The target was large ribosomal subunit protein uL29 from Oenococcus oeni. The site lay on its helices, where a tryptophan and a few aliphatic side chains sat among many charged ones.

Target sequence: MKASEIKGLSRDDLLKREKDAKEELFNLRFQQAAGQLENTARLSTVKKDIARIKTELWAQEIAAEKAKA

The starting binder was an antibody Fv with a heavy chain (HC) and a light chain (LC): VH: QVQLVESGGGVVRPGRSLRLSCAASGFTFKIFDMNWVRQAPGKGLEWVAYINDDGSEKYYRDSVKGRFTISRDDSKNTLYLQMNSLRTEDTAVYYCARLNHVLIPGFKEYGFMAVWGLGTTVTVSS VL: DIVMTQSPLSLSVTPGEPASISCRSSQSLLDINGNNYLDWYLQKPGHSPQLLIYLASNRFSGVPDRFSGSGSGTEYTLKISRVEAEDVGVYYCMQNYQIPSTFGQGTKLEIK

Computed backbone of the complex, before any changes:
């Protein structure tokens, strides 16, 4: 997913996408451990997506904290 | 306001157990990783344990592995440290800390302890 | 474990004068991407620790610009360009390169 798509999302949308991405990562890791994973590039892509989503969640939270100050 | 408040400290004899709590307020607790850090009387800081946001990753310093358990309950906005088989060397002020994260080159998340609690004192003596 | 060694362990500074604190690690804290996994904390008397610098040189939000961090690999420095009374306390470096994260022994800063 593109970084620009992530920056436009609400907090609830980001949480939903994080949950979905973590579920996909779990399934991919299970497939890899069982010797059944054919698309190893997808593992890397999902890890990057999770990192981008989490970074935006943190950024939104920190901005909210600064606005209260 | 962002705040962390520890509780559950006390004076106990070696071999006993204590459970520390860290109550979080003023922020979305469930998206942040957390640490426990301790400081023995008159000494420096010592990292104790880490838990990530969903509790799927936990790490401990070697001297507490098998005796201490870090956990979290996001419905209560609370971090825990269960301390079993306490030893005199566990005597310290215990702090919880919230990690803020940034994305760094290599798509890695780097965490640093941006918010600290007030501390709770644990004394283990015979 | 990575051993973090601070020097000096204590220093006394006239207000308005600069101060410098060194931190040395027993192995490199520099990763393949150029990141230096070293943070600086201050513990004021009677208070919890507070973050000053992360990743060797990044000043945390709200930290005065008289604080600066530098260094790479195994040697790191925290500098205070003009010490003020509110800077009194114990300064700790911490590596976050490998588990367990480890702190230096601390540097106590006092005002003359």
């Amino acid at each position: 997913m593109k970084a620009s798509e992530i920056k436009g999302l609400s907090r609830d949308d980001l949480l939903k996408r994080e949950k979905d991405a973590k579920e996909e990562l779990f399934n991919l890791r299970f497939q890899q451990a069982a010797g059944q994973l054919e698309n190893t590039a997808r593992l890397s892509t999902v890890k990057k997506d999770i990192a981008r989503i989490k970074t935006e969640l943190w950024a939104q939270e920190i901005a909210a904290e600064k606005a209260k100050a | 306001q962002v705040q962390l408040v520890e509780s559950g400290g006390g004076v106990v004899r070696p071999g006993r157990s204590l459970r520390l709590s860290c109550a979080a307020s003023g922020f979305t607790f469930k998206i942040f990783d957390m640490n426990w850090v301790r400081q023995a009387p008159g000494k420096g800081l010592e990292w104790v344990a880490y838990i990530n946001d969903d509790g799927s990753e936990k790490y401990y310093r070697d001297s507490v592995k098998g005796r201490f358990t870090i956990s979290r309950d996001d419905s209560k906005n609370t971090l825990y440290l269960q301390m079993n088989s306490l030893r005199t060397e566990d005597t310290a002020v215990y702090y919880c800390a919230r990690l803020n994260h940034v994305l760094i080159p290599g798509f890695k998340e780097y965490g640093f302890m941006a918010v600290w609690g007030l501390g709770t004192t644990v004394t283990v003596s015979s | 474990d990575i051993v973090m060694t601070q020097s000096p362990l204590s220093l006394s500074v006239t207000p308005g004068e600069p101060a410098s604190i060194s931190c040395r690690s027993s192995q490199s804290l520099l990763d393949i991407n150029g990141n230096n996994y070293l943070d600086w904390y201050l513990q004021k008397p009677g208070h919890s620790p507070q973050l000053l610098i992360y990743l060797a040189s990044n000043r945390f939000s709200g930290v005065p610009d008289r604080f600066s961090g530098s260094g790479s690999g195994t040697e790191y420095t925290l500098k205070i360009s003009r010490v003020e009374a509110e800077d009194v306390g114990v300064y700790y470096c911490m590596q976050n390169y490998q588990i367990p994260s480890t702190f230096g022994q601390g540097t106590k800063l006092e005002i003359k």

All structures and binding effects were computed with a model, and none was measured. Numbering is sequential along each chain, and residues without an HC or LC label belong to the target.

Initially, HC Ile31, HC Phe32, HC His101 and HC Glu109 gathered around target Trp58, with hydrogen bonds and salt bridges nearby. Each round modified the incumbent, the best design so far, and was judged against it.

## Round 1: HC Phe32

Changing HC Phe32 to Lys was predicted to be strongly deleterious. In CDR-H1, the phenylalanine had rested against target Trp58 and Glu61. The variant could not be placed reliably, but a flexible, charged chain was probably a poor substitute for a flat ring beside the tryptophan.

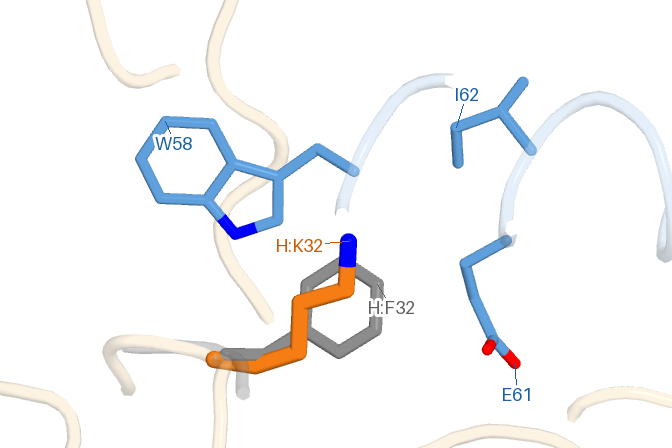
HC Phe32 to Lys, overlaid on the earlier pose, with the old side chain gray, the new one orange and target Trp58, Glu61 and Ile62 blue. Only one of the repeated predictions is pictured each time, with dashes for its possible hydrogen bonds; some don't hold up in repeat predictions, and the text doesn't count them.

## Round 2: HC His101 and Phe107

Two CDR-H3 changes, HC His101 to Phe and HC Phe107 to Trp, together scored below the incumbent. HC His101 had contacted target Trp58, while HC Phe107 had lain along Lys48 and Arg52. Both replacements added bulk, but with no dependable pose and no separate tests, neither could be blamed individually.

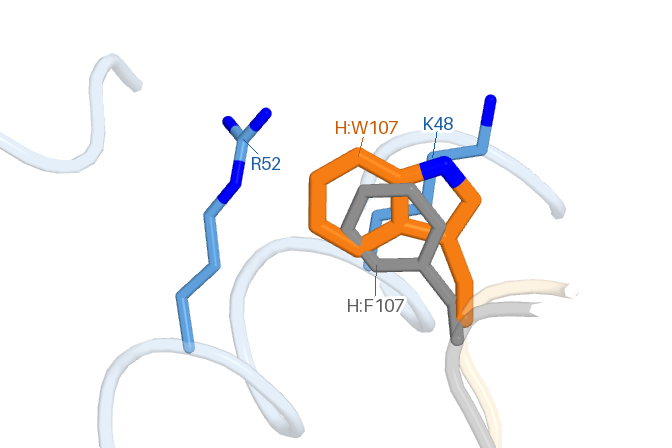
HC Phe107 to Trp, with target Lys48 and Arg52.

## Round 3: HC Lys30

The change of HC Lys30 to Ser was predicted to be neutral, and the incumbent stayed. The long CDR-H1 lysine had reached target Leu15, whereas serine made no lasting contact. That bit of packing apparently contributed little.

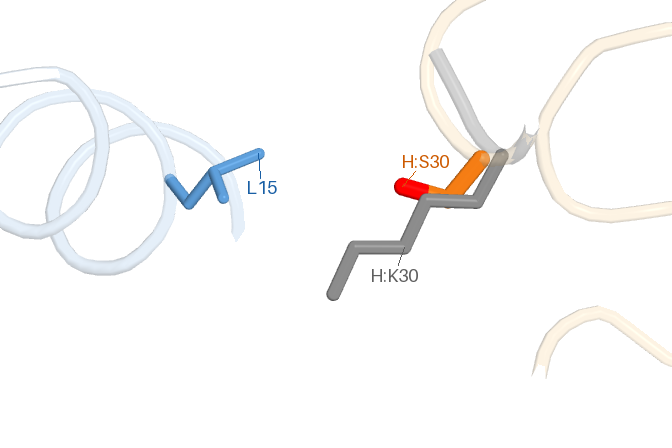
HC Lys30 to Ser, with target Leu15.

## Round 4: HC Asn100

HC Asn100 to Trp, in CDR-H3, scored about level with the incumbent and was not kept. Asparagine had only grazed target Ile62, and the larger ring packed against it. Meanwhile, HC Glu109 gained contact with Ala51 but lost its salt bridge to Lys54, so gains and losses may have cancelled.

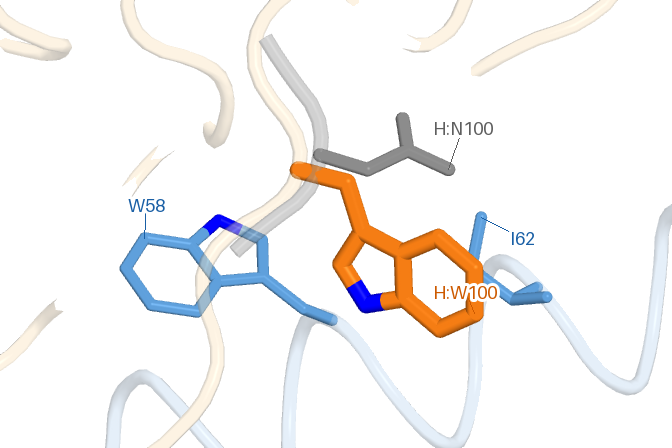
HC Asn100 to Trp, with target Trp58 and Ile62.

## Round 5: HC Gly106

Changing HC Gly106 to Asp was predicted to be strongly beneficial, and the variant became the incumbent. Neither residue held a steady contact with the target, although neighboring HC Phe107 gained packing against Ala51. The contacts hardly explained so large an effect. Aspartate may have restricted the flexible CDR-H3 loop, or its charge may have suited the basic patch around target Lys48.

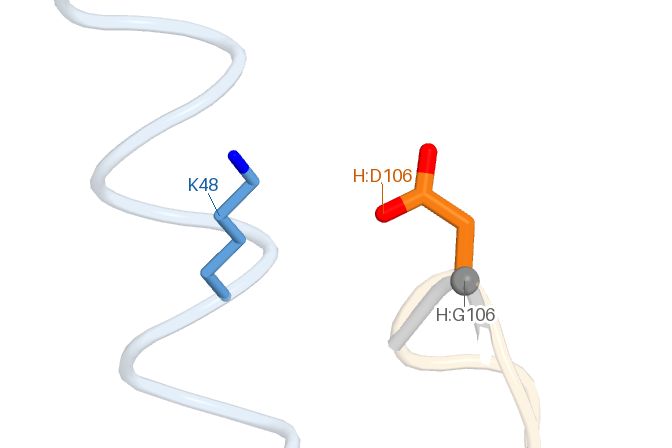
HC Gly106 to Asp, with target Lys48.

## Round 6: HC His101

HC His101 to Glu scored far below the new incumbent. The histidine ring had leaned on target Trp58, and the glutamate variant had no trustworthy pose. A carboxylate is costly to remove from water and probably could not replace that packing.

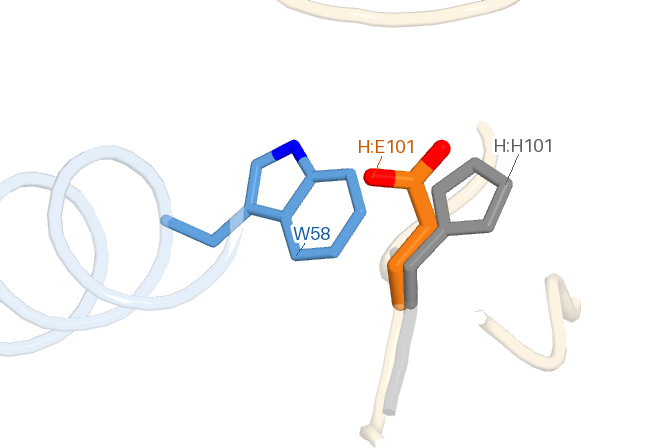
HC His101 to Glu, overlaid on the earlier pose, with target Trp58.

## Round 7: HC Phe32 and His101

Combining HC Phe32 to Ile with HC His101 to Trp was expected to hurt badly. Both original rings had touched target Trp58, and the variant's placement was uncertain. Hydrophobic replacements were evidently not enough, which suggested that shape mattered, though either change could have been responsible.

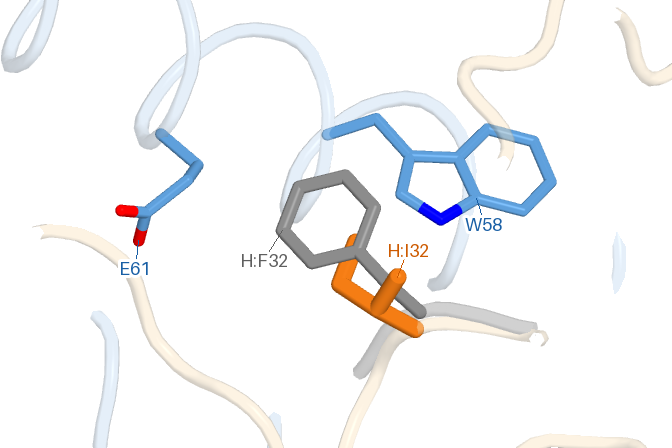
HC Phe32 to Ile, overlaid on the earlier pose, with target Trp58 and Glu61.

## Round 8: HC Phe32 and His101 again

The pairing of HC Phe32 to Tyr and HC His101 to Tyr was predicted to be very harmful. Both positions remained aromatic, yet no convincing pose emerged. The space around target Trp58 may have been too tight for an added hydroxyl at the first position, a larger ring at the second, or both.

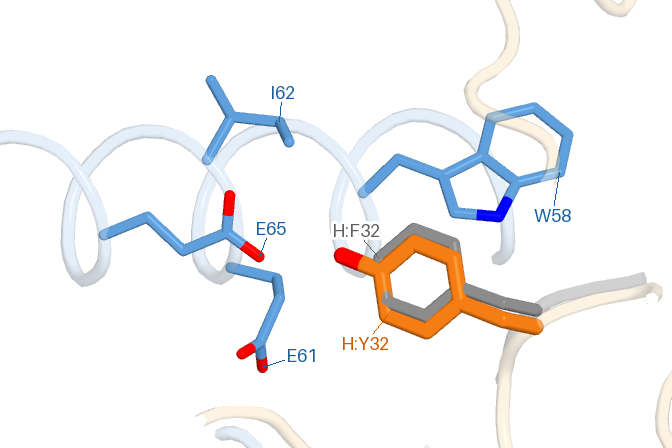
HC Phe32 to Tyr, overlaid on the earlier pose, with target Trp58, Glu61, Ile62 and Glu65.

## Round 9: HC Asn100

With HC Asn100 changed to Ile, the design scored far below the incumbent and could not be positioned with confidence. Asparagine's faint contact with target Ile62 did not account for this. Since tryptophan had been tolerated, size alone was an unlikely cause. Isoleucine branches next to the backbone and may have disturbed the shape of CDR-H3.

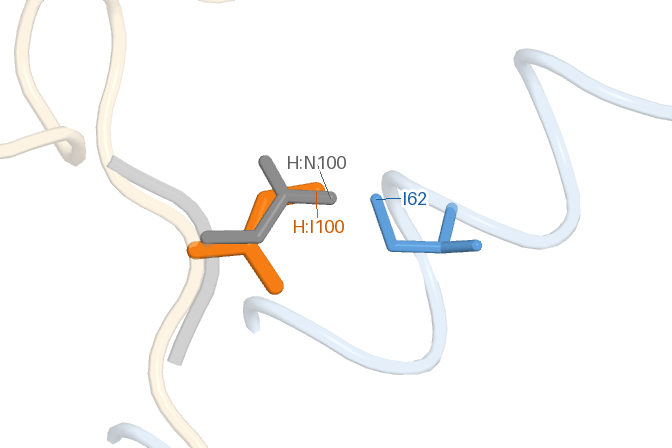
HC Asn100 to Ile, overlaid on the earlier pose, with target Ile62.

## Round 10: HC Phe107 and Glu109

Together, HC Phe107 to Asp and HC Glu109 to His were predicted to be helpful, and both joined HC Asp106 in the incumbent. At HC 107, packing against target Lys48, Ala51 and Arg52 gave way to a salt bridge with Arg52. At HC 109, histidine gave up the packing and salt bridge with Lys54, kept Trp58, touched Ala51 and hydrogen-bonded to Thr55. An acid plausibly suited the basic patch, and a polar ring the less charged surface beside it, but their shares of the gain were unresolved.

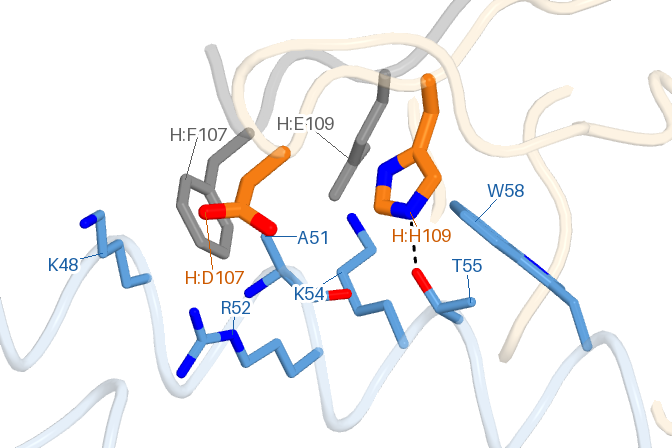
HC Phe107 to Asp and HC Glu109 to His, with target Lys48, Ala51, Arg52, Lys54, Thr55 and Trp58.

## Round 11: HC Thr28 and Lys30

HC Thr28 to His with HC Lys30 to Ser was predicted to be harmless but no improvement, so neither was kept. In CDR-H1, histidine preserved threonine's hydrogen bonds to target Arg11 and Glu61 and added packing on both. Serine again lost Leu15, and HC Asp107 picked up contact with Lys48. Histidine seemed an adequate stand-in as a hydrogen-bonding partner.

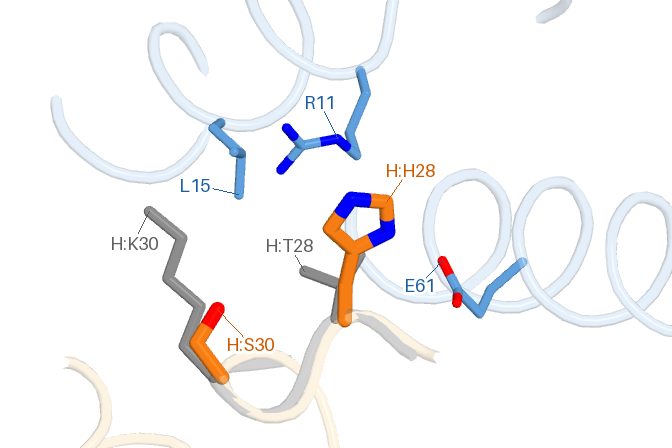
HC Thr28 to His and HC Lys30 to Ser, with target Arg11, Leu15 and Glu61.

## Round 12: HC Arg98

Changing HC Arg98 to Lys, at the base of CDR-H3, was predicted to be highly deleterious. The salt bridge to target Glu65 survived and HC Asp107 gained packing on Lys48, so the contacts left the drop unexplained. Arginine's broad, flat guanidinium group may have offered a geometry or loop support that lysine's amine could not.

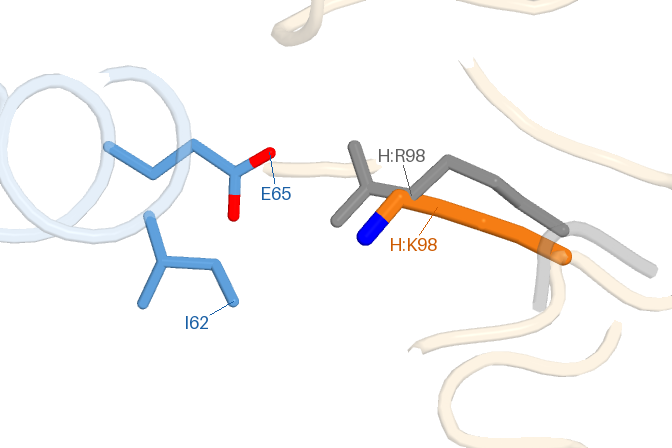
HC Arg98 to Lys, with target Ile62 and Glu65.

## Round 13: LC Ile99

LC Ile99 to Thr was expected neither to help nor to hurt, and the incumbent stood. This CDR-L3 position had no persistent target contact with either side chain, which probably explained its tolerance of added polarity. HC Asp107 again gained contact with Lys48, without evident benefit.

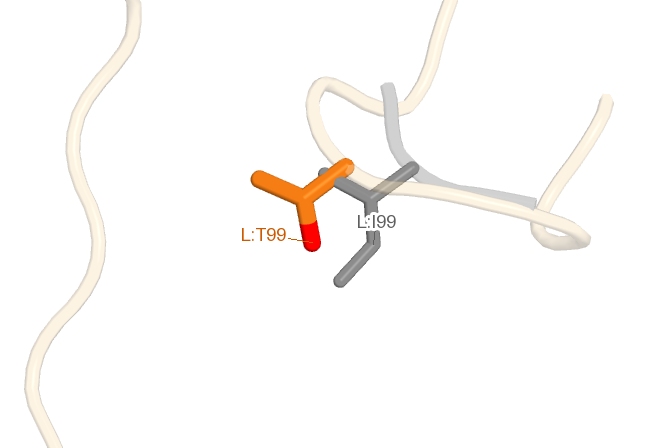
LC Ile99 to Thr, with no target residue close enough to draw.

## Round 14: HC Thr28 and LC Tyr37

A variant carrying HC Thr28 to His and LC Tyr37 to Leu scored far below the incumbent. The histidine packed on target Arg11 and Glu61 and hydrogen-bonded to Arg11, but kept only the backbone hydrogen bond to Glu61. LC 37, in CDR-L1, engaged the target neither before nor after. Because the histidine had been tolerated in round 11, lost structural support from the tyrosine was a plausible cause, though the LC change was never tested alone.

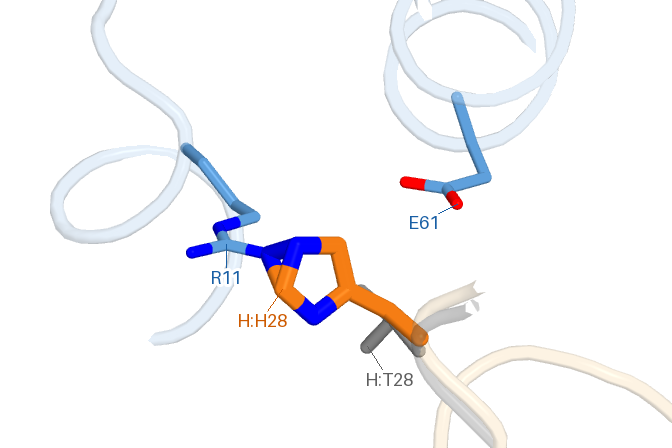
HC Thr28 to His, with target Arg11 and Glu61.

## Round 15: HC Asp107

HC Asp107 to Ser was expected to hurt greatly. The salt bridge with target Arg52 disappeared, and serine merely brushed Lys48 and Ala51. This single change suggested that being small and polar was insufficient here, and that aspartate's charge mattered.

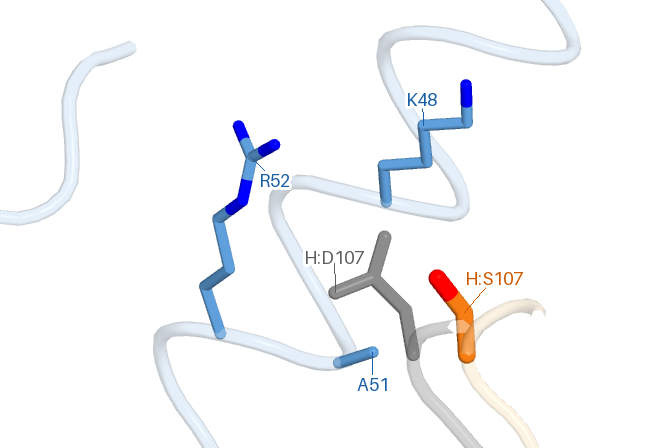
HC Asp107 to Ser, with target Lys48, Ala51 and Arg52.

## Round 16: HC Thr28

The change of HC Thr28 to Lys was predicted to be severely harmful. Lysine kept the backbone hydrogen bond to target Glu61 but lost the side-chain bonds to Arg11 and Glu61. It also lay against Arg11, where the like charges probably repelled. Farther away, HC Asp53 lost its salt bridge with Lys22.

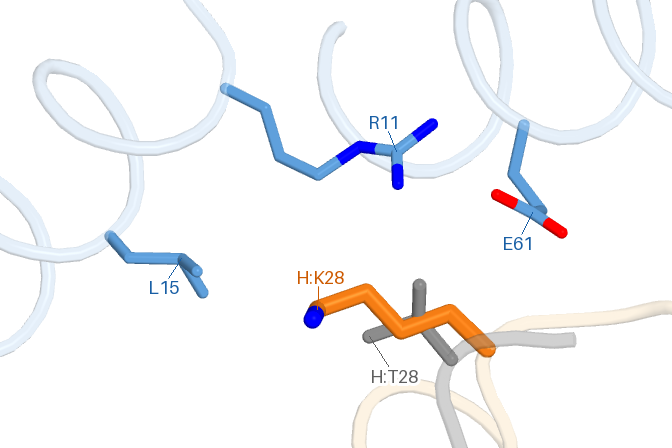
HC Thr28 to Lys, with target Arg11, Leu15 and Glu61.

## Round 17: LC Phe60

LC Phe60 to Asp was predicted to be neutral and was not carried forward. Neither side chain at this CDR-L2 position made stable contact with the target, so even a drastic shift in chemistry apparently had little to act on.

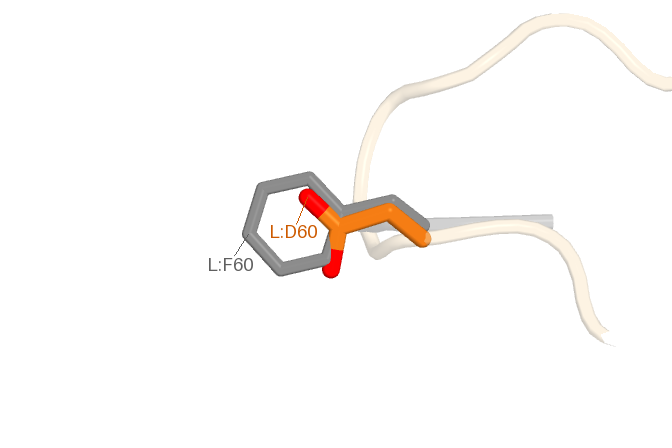
LC Phe60 to Asp, with no target residue near enough to show.

## Round 18: HC Thr28

HC Thr28 to Arg scored far below the incumbent. Threonine had hydrogen-bonded to target Arg11 and Glu61, whereas the variant gave no reliable pose to inspect. As with lysine, a long, positive side chain beside Arg11 was the likely problem.

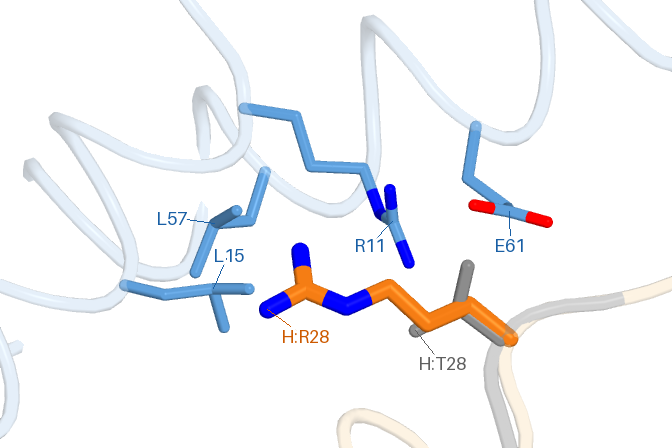
HC Thr28 to Arg, overlaid on the earlier pose, with target Arg11, Leu15, Leu57 and Glu61.

## The final design

The best design was the incumbent from round 10, carrying HC Gly106 to Asp, HC Phe107 to Asp and HC Glu109 to His. It scored far above the starting design, and its interface was predicted with moderate confidence.

Final sequence: VH: QVQLVESGGGVVRPGRSLRLSCAASGFTFKIFDMNWVRQAPGKGLEWVAYINDDGSEKYYRDSVKGRFTISRDDSKNTLYLQMNSLRTEDTAVYYCARLNHVLIPDDKHYGFMAVWGLGTTVTVSS VL: DIVMTQSPLSLSVTPGEPASISCRSSQSLLDINGNNYLDWYLQKPGHSPQLLIYLASNRFSGVPDRFSGSGSGTEYTLKISRVEAEDVGVYYCMQNYQIPSTFGQGTKLEIK

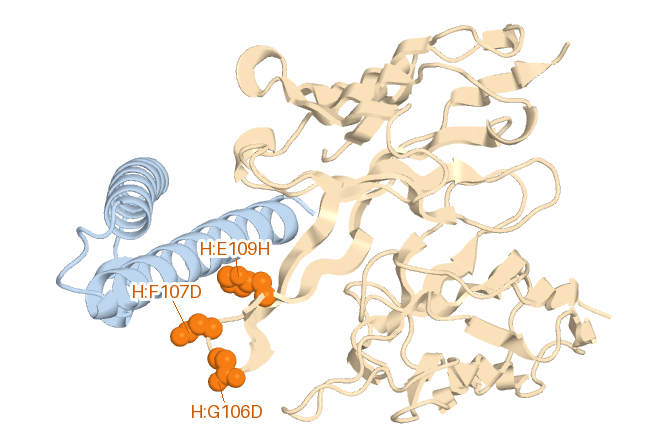
The final complex, with the target pale blue, the binder pale orange and the side chains that differ from the start as orange spheres.

## What this target wants from a binder

The predictions favored a heavy-chain interface fitted closely around target Trp58, using aliphatic HC Ile31 and the rings of HC Phe32, HC His101 and HC His109. Toward the basic patch at Lys48 and Arg52, they favored an acidic CDR-H3, with aspartate at HC 106 and a salt-bridging aspartate at HC 107, accompanied by HC His109 bonding to Thr55.

Around this center, they preferred arginine over lysine at HC 98, opposite Glu65, and an uncharged hydrogen-bonding residue at HC 28, facing Arg11 and Glu61. In CDR-H2, HC Asp53 bridged to Lys22 and Lys54, and HC Asp54 to Lys22, though these positions, like HC Ile31, were never varied. HC Lys30, LC Ile99 and LC Phe60 tolerated the replacements tried, without gain.

The predictions argued against lysine or arginine at HC 28, isoleucine at HC 100, serine in place of HC Asp107 and, less certainly, replacing LC Tyr37. They also favored leaving HC Phe32 and HC His101 alone, since every variant that altered either scored lower, even when the replacements were aromatic.